Substitutions in a nanobody against a Caulobacter DUF7684 protein

The target is a DUF7684 domain-containing protein from Caulobacter, possibly a single domain of it: MSTLAYLHLPPGAPPATLPVAAPFKAVLVLETPADPVWRARVSTWLVDSGCLYAMTWGAGCEAWHDAIDDAFIAAHPAGLPDDDQLIMTTWHDDESLDEVADFAAHAAVHPSGDLADALVLHIADRPHEAAVLATFRTPRPAC

The starting nanobody, numbered sequentially like the target: QVQLQESGGGLVQPGGSLRLSCAASGTDIALHVMGWYRQAPGKERELVASISPFDIISYAESVEGRFTISRDNVKNTLYLQMNSLKPEDTAMYYCRDFTNSSWGQGTQVTVSS

Co-folded model of the target and the binder:
Amino acid sequence: MSTLAYLHLPPGAPPATLPVAAPFKAVLVLETPADPVWRARVSTWLVDSGCLYAMTWGAGCEAWHDAIDDAFIAAHPAGLPDDDQLIMTTWHDDESLDEVADFAAHAAVHPSGDLADALVLHIADRPHEAAVLATFRTPRPAC
Amino acid sequence: QVQLQESGGGLVQPGGSLRLSCAASGTDIALHVMGWYRQAPGKERELVASISPFDIISYAESVEGRFTISRDNVKNTLYLQMNSLKPEDTAMYYCRDFTNSSWGQGTQVTVSS
């Protein structure tokens, strides 16, 4: 990843100002369960902000994956856009955060381009920016 | 129920070729991000190749130019063509569906003289 930003959201918090420009990819690091209504609000916020690739890992990662897809569909009531404007979503149970970071850096490629801007969205009671970002800043062999 | 079943592994000499298959059932992989992982004994699991629903493909640097990922949507099957095999390619190879978060059981590839 050539640009990497971190944002902590405690469950229930209102959406914050994004530290990345659209379009971007997002890795959701999910430490705590989330209320479905709040999850839907955050998902809508990500879609509206220009996220084109979302990767979920941790607690409820399938539910978050589904919520982001649902938010994207809801944002396009007249029909889905062309491939270079479609969000891609994956969810990652049975993987380490190191494996997700490698996927995000090398395999999360979108029809619009490589999405060099990346957001790590940390859903947790407390922030752990240095520890979380260390996984994403450690160089791995190029794919 | 979703199942991924790998086949095509085996013993091969350096410079040889193998084609791995991953037959999927219970899901339609045409709309999924799919990939191949490998794990050699004592090493971390490595993402070898991936393919998106839009046929956007990525390879690990160690295999680029030698391996080719492909998909047959009619047969619902993912492939990995492995050419110019080296001893360092020896590993258990796993099929992965990133959209359903599913794994195959793996197929062994052994490259030795």
């Amino acid at each position: 990843m050539s640009t990497l930003a971190y944002l902590h959201l405690p469950p229930g918090a209102p959406p914050a100002t994004l530290p990345v420009a659209a379009p971007f990819k997002a890795v959701l690091v999910l430490e705590t369960p989330a209320d479905p209504v709040w999850r839907a609000r955050v998902s809508t916020w990500l879609v509206d902000s220009g996220c084109l690739y979302a990767m979920t890992w941790g607690a409820g990662c399938e539910a978050w994956h589904d919520a982001i897809d649902d938010a994207f569909i809801a944002a396009h009531p007249a029909g889905l856009p062309d491939d270079d404007q479609l969000i891609m979503t994956t969810w990652h149970d049975d993987e380490s955060l190191d494996e997700v970071a490698d996927f995000a850096a090398h395999a999360a490629v979108h029809p619009s381009g490589d999405l060099a801007d990346a957001l790590v969205l940390h859903i947790a009671d407390r922030p752990h920016e240095a520890a979380v970002l260390a996984t994403f800043r450690t160089p791995r062999p190029a794919c | 129920q979703v199942q991924l079943q790998e086949s095509g592994g085996g013993l091969v000499q350096p410079g040889g070729s193998l084609r791995l298959s991953c037959a999927a059932s219970g899901t339609d992989i045409a709309l999924h991000v799919m990939g191949w992982y490998r794990q050699a004994p004592g090493k971390e699991r490595e993402l070898v190749a991936s393919i998106s629903p839009f046929d956007i493909i990525s390879y690990a640097e160690s295999v680029e130019g030698r391996f080719t990922i492909s998909r047959d949507n009619v047969k619902n099957t993912l492939y990995l063509q492995m050419n110019s095999l080296k001893p360092e390619d020896t590993a258990m190879y796993y099929c992965r569906d990133f959209t359903n978060s599913s794994w195959g059981q793996g197929t062994q590839v052994t490259v030795s003289s």

All structures and outcomes here are model predictions, and none comes from an experiment.

The first variant carries p.Phe54Asn in CDR2 and scores far below the starting design. Binder Phe54 rests against target Asp83, Leu86, Met88 and Pro111, whereas the variant cannot be placed reliably. A small polar amide is probably a poor cover for this mostly nonpolar patch. The starting design remains the current lead.

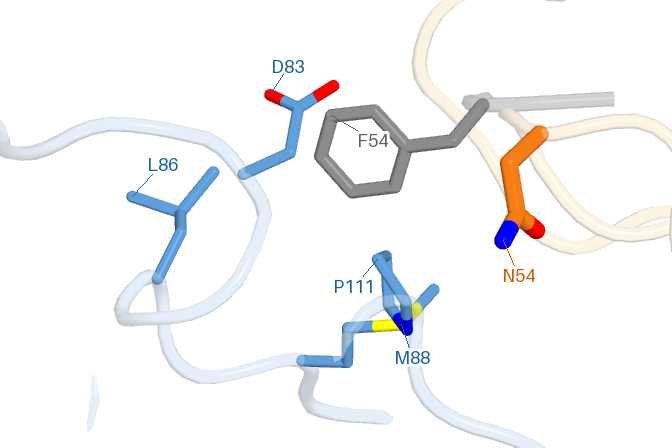
The p.Phe54Asn site, with the old side chain in gray, the new one in orange, and target Asp83, Leu86, Met88 and Pro111 in blue. These views use one predicted model apiece and draw its polar contacts as dashes; the text follows the consensus of the predictions, so the two can differ.

In CDR3, p.Phe98Tyr is predicted to be severely damaging. Binder Phe98 lies against target Thr90, His92 and Phe103, and its backbone hydrogen-bonds to that of Trp91. Tyrosine adds only a hydroxyl, yet no dependable binding mode remains, suggesting that the site lacks room or a suitable partner for that group.

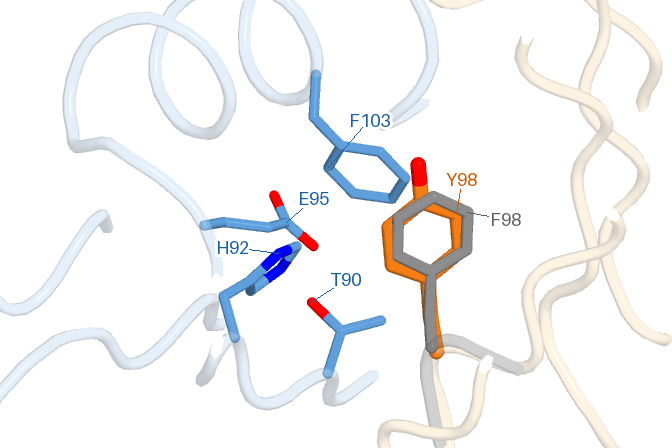
The p.Phe98Tyr site with target Thr90, His92, Glu95 and Phe103.

Pairing p.Pro53Lys in CDR2 with p.Asn100Phe in CDR3 is predicted to destabilize the complex greatly. In the current lead, Pro53 contacts target Met88 and Asn100 only grazes target Trp91; the variant's placement is uncertain. Trading a rigid proline for a flexible, charged lysine may unsettle CDR2, but the two effects cannot be separated.

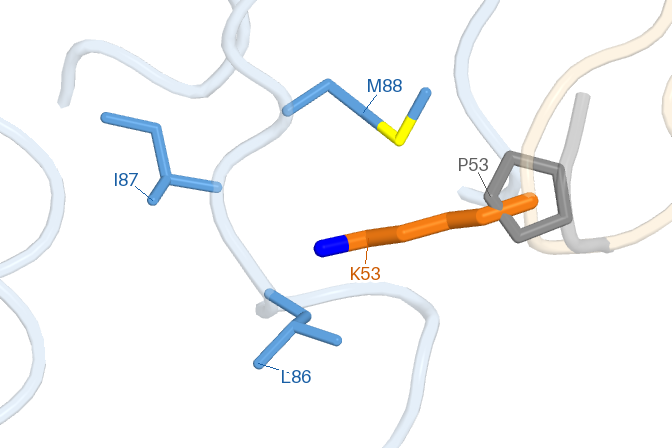
The p.Pro53Lys site with target Leu86, Ile87 and Met88.

A variant with p.Val33Ala in CDR1 and p.Ser101Asp in CDR3 scores far below the current lead and has no convincing docked position. Binder Val33 meets target Thr90 and Phe103, while binder Ser101 touches Trp91 and hydrogen-bonds to Asp93. Alanine could leave a gap, and aspartate could repel target Asp93. Either or both may be responsible.

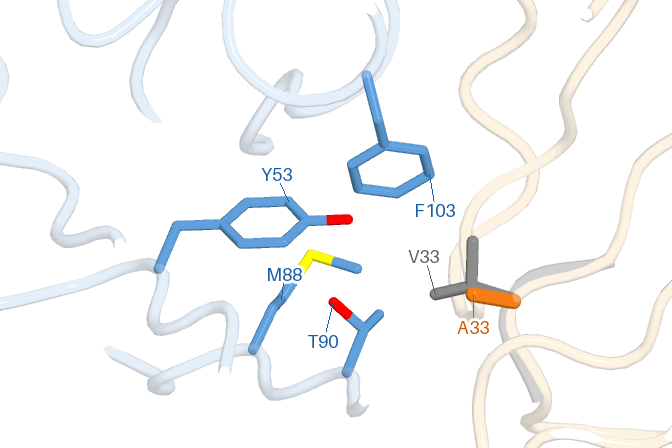
The p.Val33Ala site, overlaid on the earlier pose, with target Tyr53, Met88, Thr90 and Phe103.

Together, p.Phe54Thr and p.Asn100Phe are predicted to be very harmful. The ring that covered target Leu86, Met88 and Pro111 is gone again, and the complex is again poorly defined. This fits a need for a large nonpolar residue at binder position 54, although p.Asn100Phe may contribute.

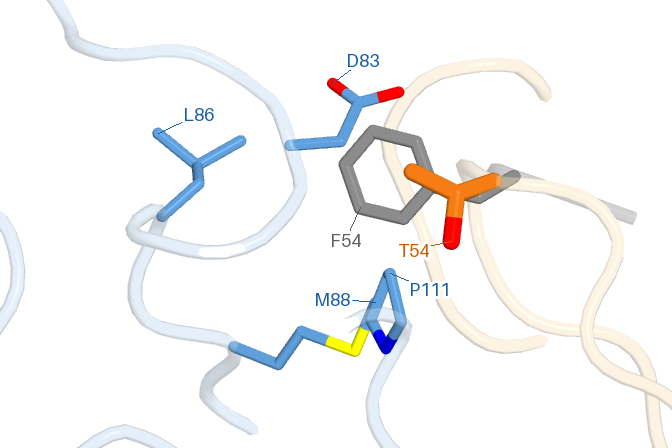
The p.Phe54Thr site with target Asp83, Leu86, Met88 and Pro111.

The CDR2 substitution p.Ile56Tyr is predicted to be strongly destabilizing. Binder Ile56 sits on the target loop formed by Val109, His110 and Pro111. With tyrosine, no trustworthy arrangement emerges, perhaps because the long aromatic side chain does not fit against this loop.

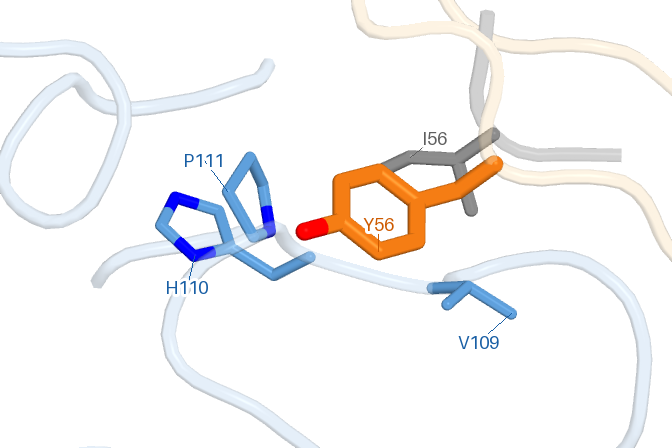
The p.Ile56Tyr site with target Val109, His110 and Pro111.

In CDR3, p.Arg96Gly is predicted to be tolerated, scoring about level with the current lead, which is kept. Binder Arg96 forms a salt bridge with target Glu95 and a hydrogen bond to the Asp93 backbone. Glycine makes no lasting contact, and the nanobody docks differently. The lost contacts do not explain the unchanged result, which need not mean that arginine is dispensable in the original pose.

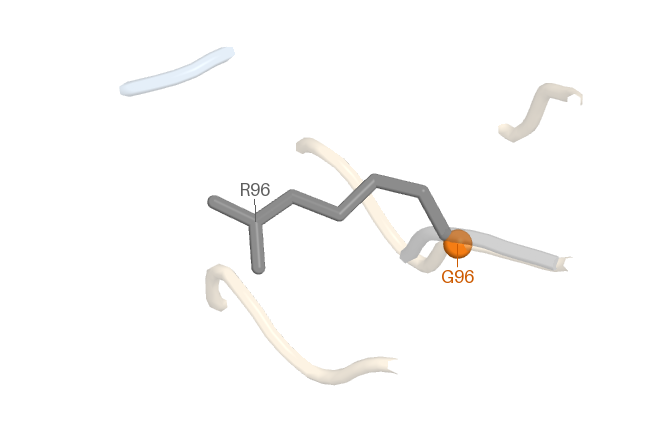
The p.Arg96Gly site, with the old binder overlaid on the new pose and no target residue near enough to draw.

With p.Phe98Arg, the nanobody scores far below the current lead. The phenyl ring beside target Thr90, His92 and Phe103 gives way to a flexible cation, and the binding mode becomes uncertain despite the nearby target acids Asp94 and Glu95. Alongside the tyrosine result, this points to a snug site that prefers a nonpolar ring.

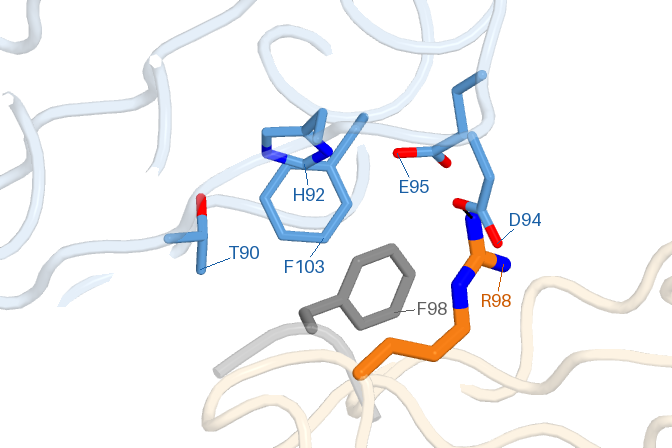
The p.Phe98Arg site with target Thr90, His92, Asp94, Glu95 and Phe103.

The CDR2 substitution p.Ser52Asn is predicted to be highly advantageous. Binder Ser52 hardly reaches target Met88, whereas Asn52 settles against it and hydrogen-bonds to the backbone of target Val109. The longer side chain probably spans a gap that serine leaves open. This variant becomes the current lead.

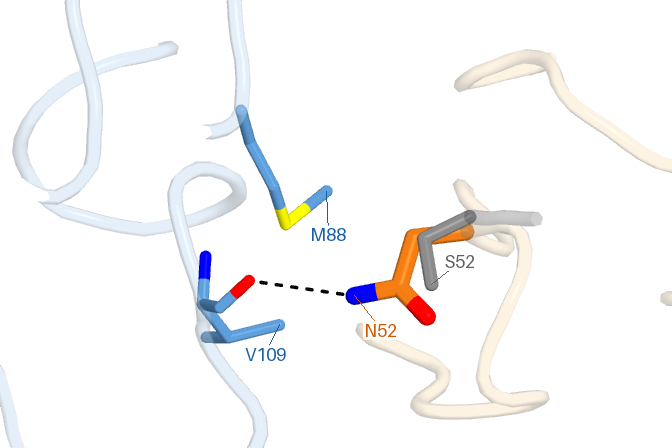
The p.Ser52Asn site with target Met88 and Val109.

Adding p.Val33Ala and p.Ile56Ala is predicted to be very damaging. The substitutions trim the binder side chains that meet target Thr90 and Phe103 and the Val109 to Pro111 loop, and the variant finds no reliable orientation. Lost nonpolar packing is a likely cause, though neither alanine is tested alone.

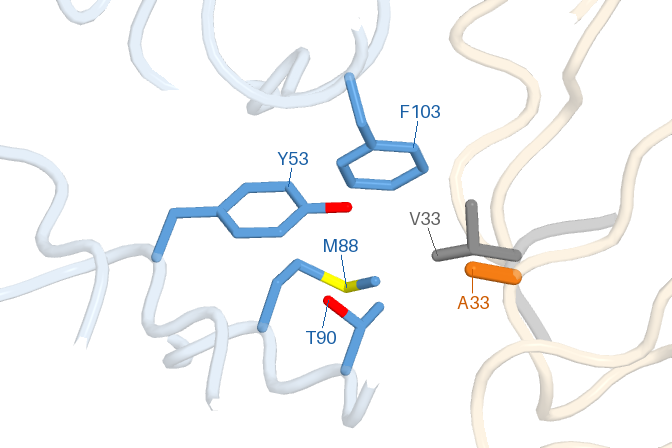
The p.Val33Ala site with target Tyr53, Met88, Thr90 and Phe103.

The variant carrying p.Ile56Leu scores above the current lead and replaces it, retaining Asn52. Leucine touches target Val109, His110 and Pro111 just as isoleucine does, while binder Ser58 loses its hydrogen bond to the target His106 backbone. These contacts do not account for the gain. Leucine's different branching may simply fit the loop more comfortably.

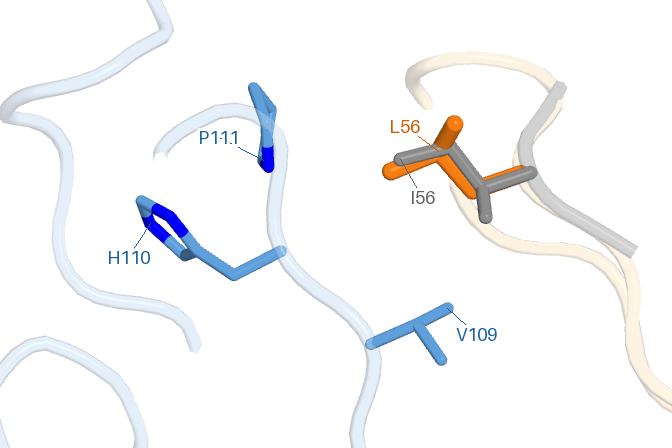
The p.Ile56Leu site with target Val109, His110 and Pro111.

Combining p.Leu31Phe in CDR1 with p.Thr99Asn in CDR3 is predicted to be helpful, and both join the current lead. Binder position 31 has no persistent target contact before or after. At position 99, a backbone hydrogen bond to target Trp91 is replaced by hydrogen bonds to target His65 and the Thr89 backbone.

Elsewhere, binder Arg96 gains a hydrogen bond to the target Trp91 backbone and a salt bridge with Asp93, but loses its packing against Glu95. Binder Glu44 regains a salt bridge with target Arg140 seen in the starting design, and binder Ser101 gives up its packing against Trp91 and its bond to that residue's backbone. Asn99 is the more obvious source of the benefit, but this variant does not isolate it.

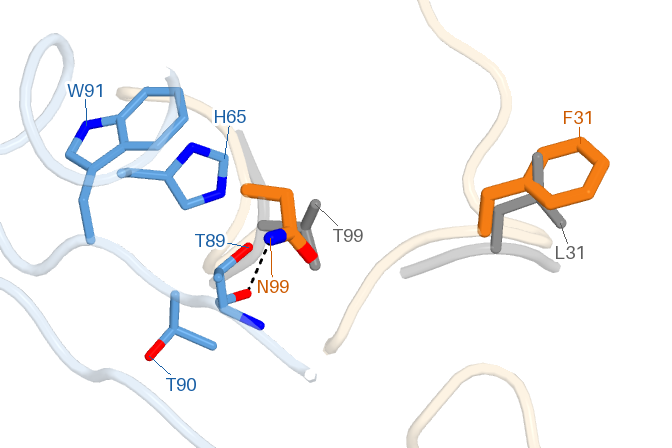
The p.Thr99Asn and p.Leu31Phe substitutions with target His65, Thr89, Thr90 and Trp91.

A variant with p.Ser50Asp in CDR2 and p.Asn100Thr in CDR3 scores far below the current lead. Asp50 presses on target Ala107, which serine only brushes, and position 100 stays marginal, skimming target Trp91 but no longer Asp93. Binder Ser58 recovers its bond to His106, but binder Glu44, Glu46 and Ser101 lose contacts with target Arg140, Cys143 and Trp91, respectively. Placing a charge against nonpolar Ala107 may be costly, although the threonine could also matter.

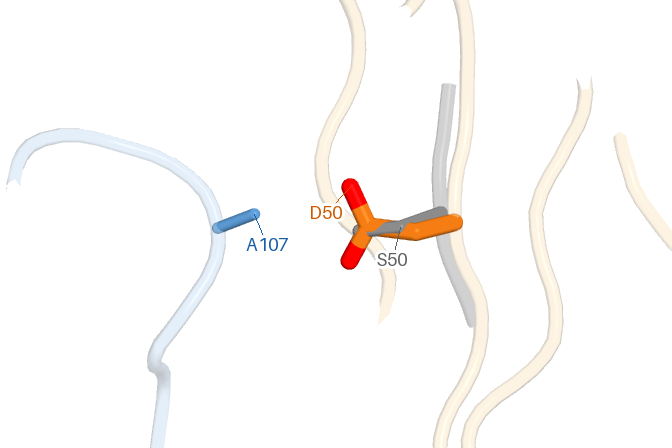
The p.Ser50Asp site with target Ala107.

On its own, p.Asn99Ser is predicted to destabilize the complex, so Asn99 stays. Serine loses the bonds to target His65 and Thr89 and reverts to the backbone bond with Trp91 seen for threonine. Binder Arg96 loses its recently gained bonds and Glu46 leaves target Cys143, though Ser101 again leans on Trp91. This supports the idea that asparagine's amide reaches partners that a short hydroxyl side chain cannot.

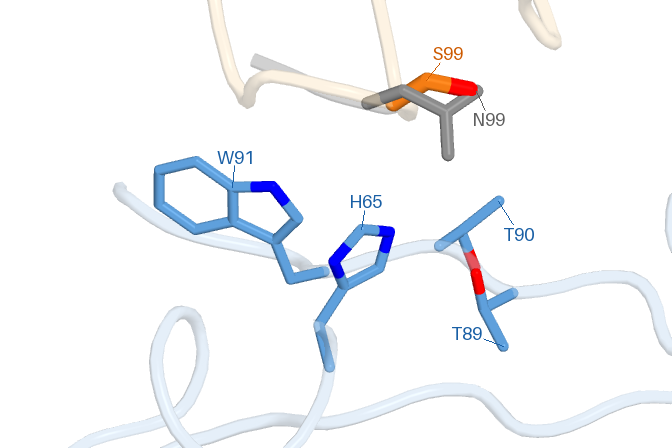
The p.Asn99Ser site with target His65, Thr89, Thr90 and Trp91.

The pair p.Asn52Ala and p.Arg96Ser is predicted to be severely harmful and is not kept. It removes the binder amide that engages target Met88 and Val109, along with the charge that pairs with target Asp93 and Glu95, leaving no well-defined complex. The earlier single substitutions make the loss of Asn52 a plausible cause, but Arg96 has since gained interactions and may matter too.

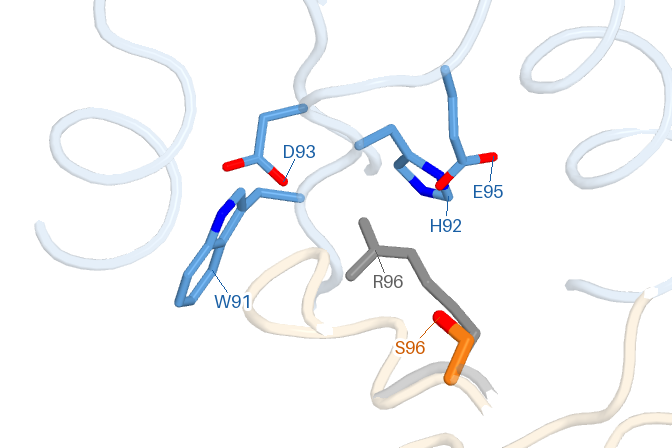
The p.Arg96Ser site, overlaid on the earlier pose, with target Trp91, His92, Asp93 and Glu95.

The best design overall carries p.Leu31Phe, p.Ser52Asn, p.Ile56Leu and p.Thr99Asn. It scores far above the starting nanobody, and its interface is predicted with confidence.

Its sequence is: QVQLQESGGGLVQPGGSLRLSCAASGTDIAFHVMGWYRQAPGKERELVASINPFDLISYAESVEGRFTISRDNVKNTLYLQMNSLKPEDTAMYYCRDFNNSSWGQGTQVTVSS

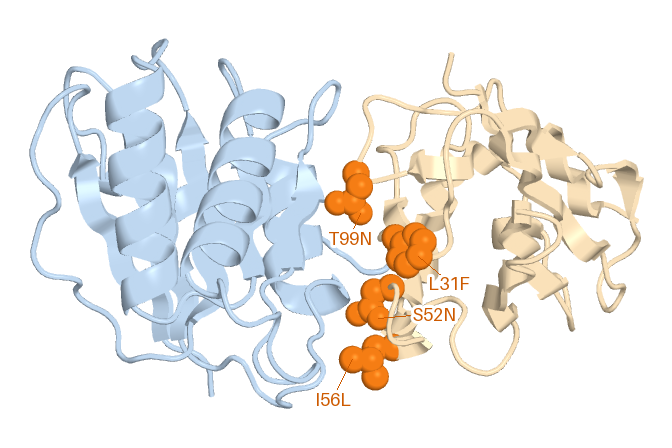
The whole final complex, with the target in pale blue, the binder in pale orange and the side chains that differ from the start as orange spheres.

Against this target, the predictions favor closely fitted nonpolar side chains: binder Phe54 on target Leu86, Met88 and Pro111, binder Leu56 on the Val109 to Pro111 loop, and binder Phe98, probably with Val33, on target Thr90 and Phe103. They also favor asparagine over short hydroxyl residues at binder position 52, which reaches the target Val109 backbone, and at position 99, which reaches target His65 and the Thr89 backbone.

Polar contacts complete the modelled interface. Binder Tyr37, Arg45, Arg96 and Ser101 engage the acidic target stretch from Asp93 to Glu99, and binder Glu44 pairs with target Arg140, though none is shown to be individually essential. The value of binder Phe31 is also unresolved.

The predictions argue against small polar residues at binder position 54, tyrosine at 56, and tyrosine or arginine at 98. On the weaker evidence of paired substitutions, they also discourage alanine at 33, 52 or 56, aspartate at 50 or 101, and lysine at 53.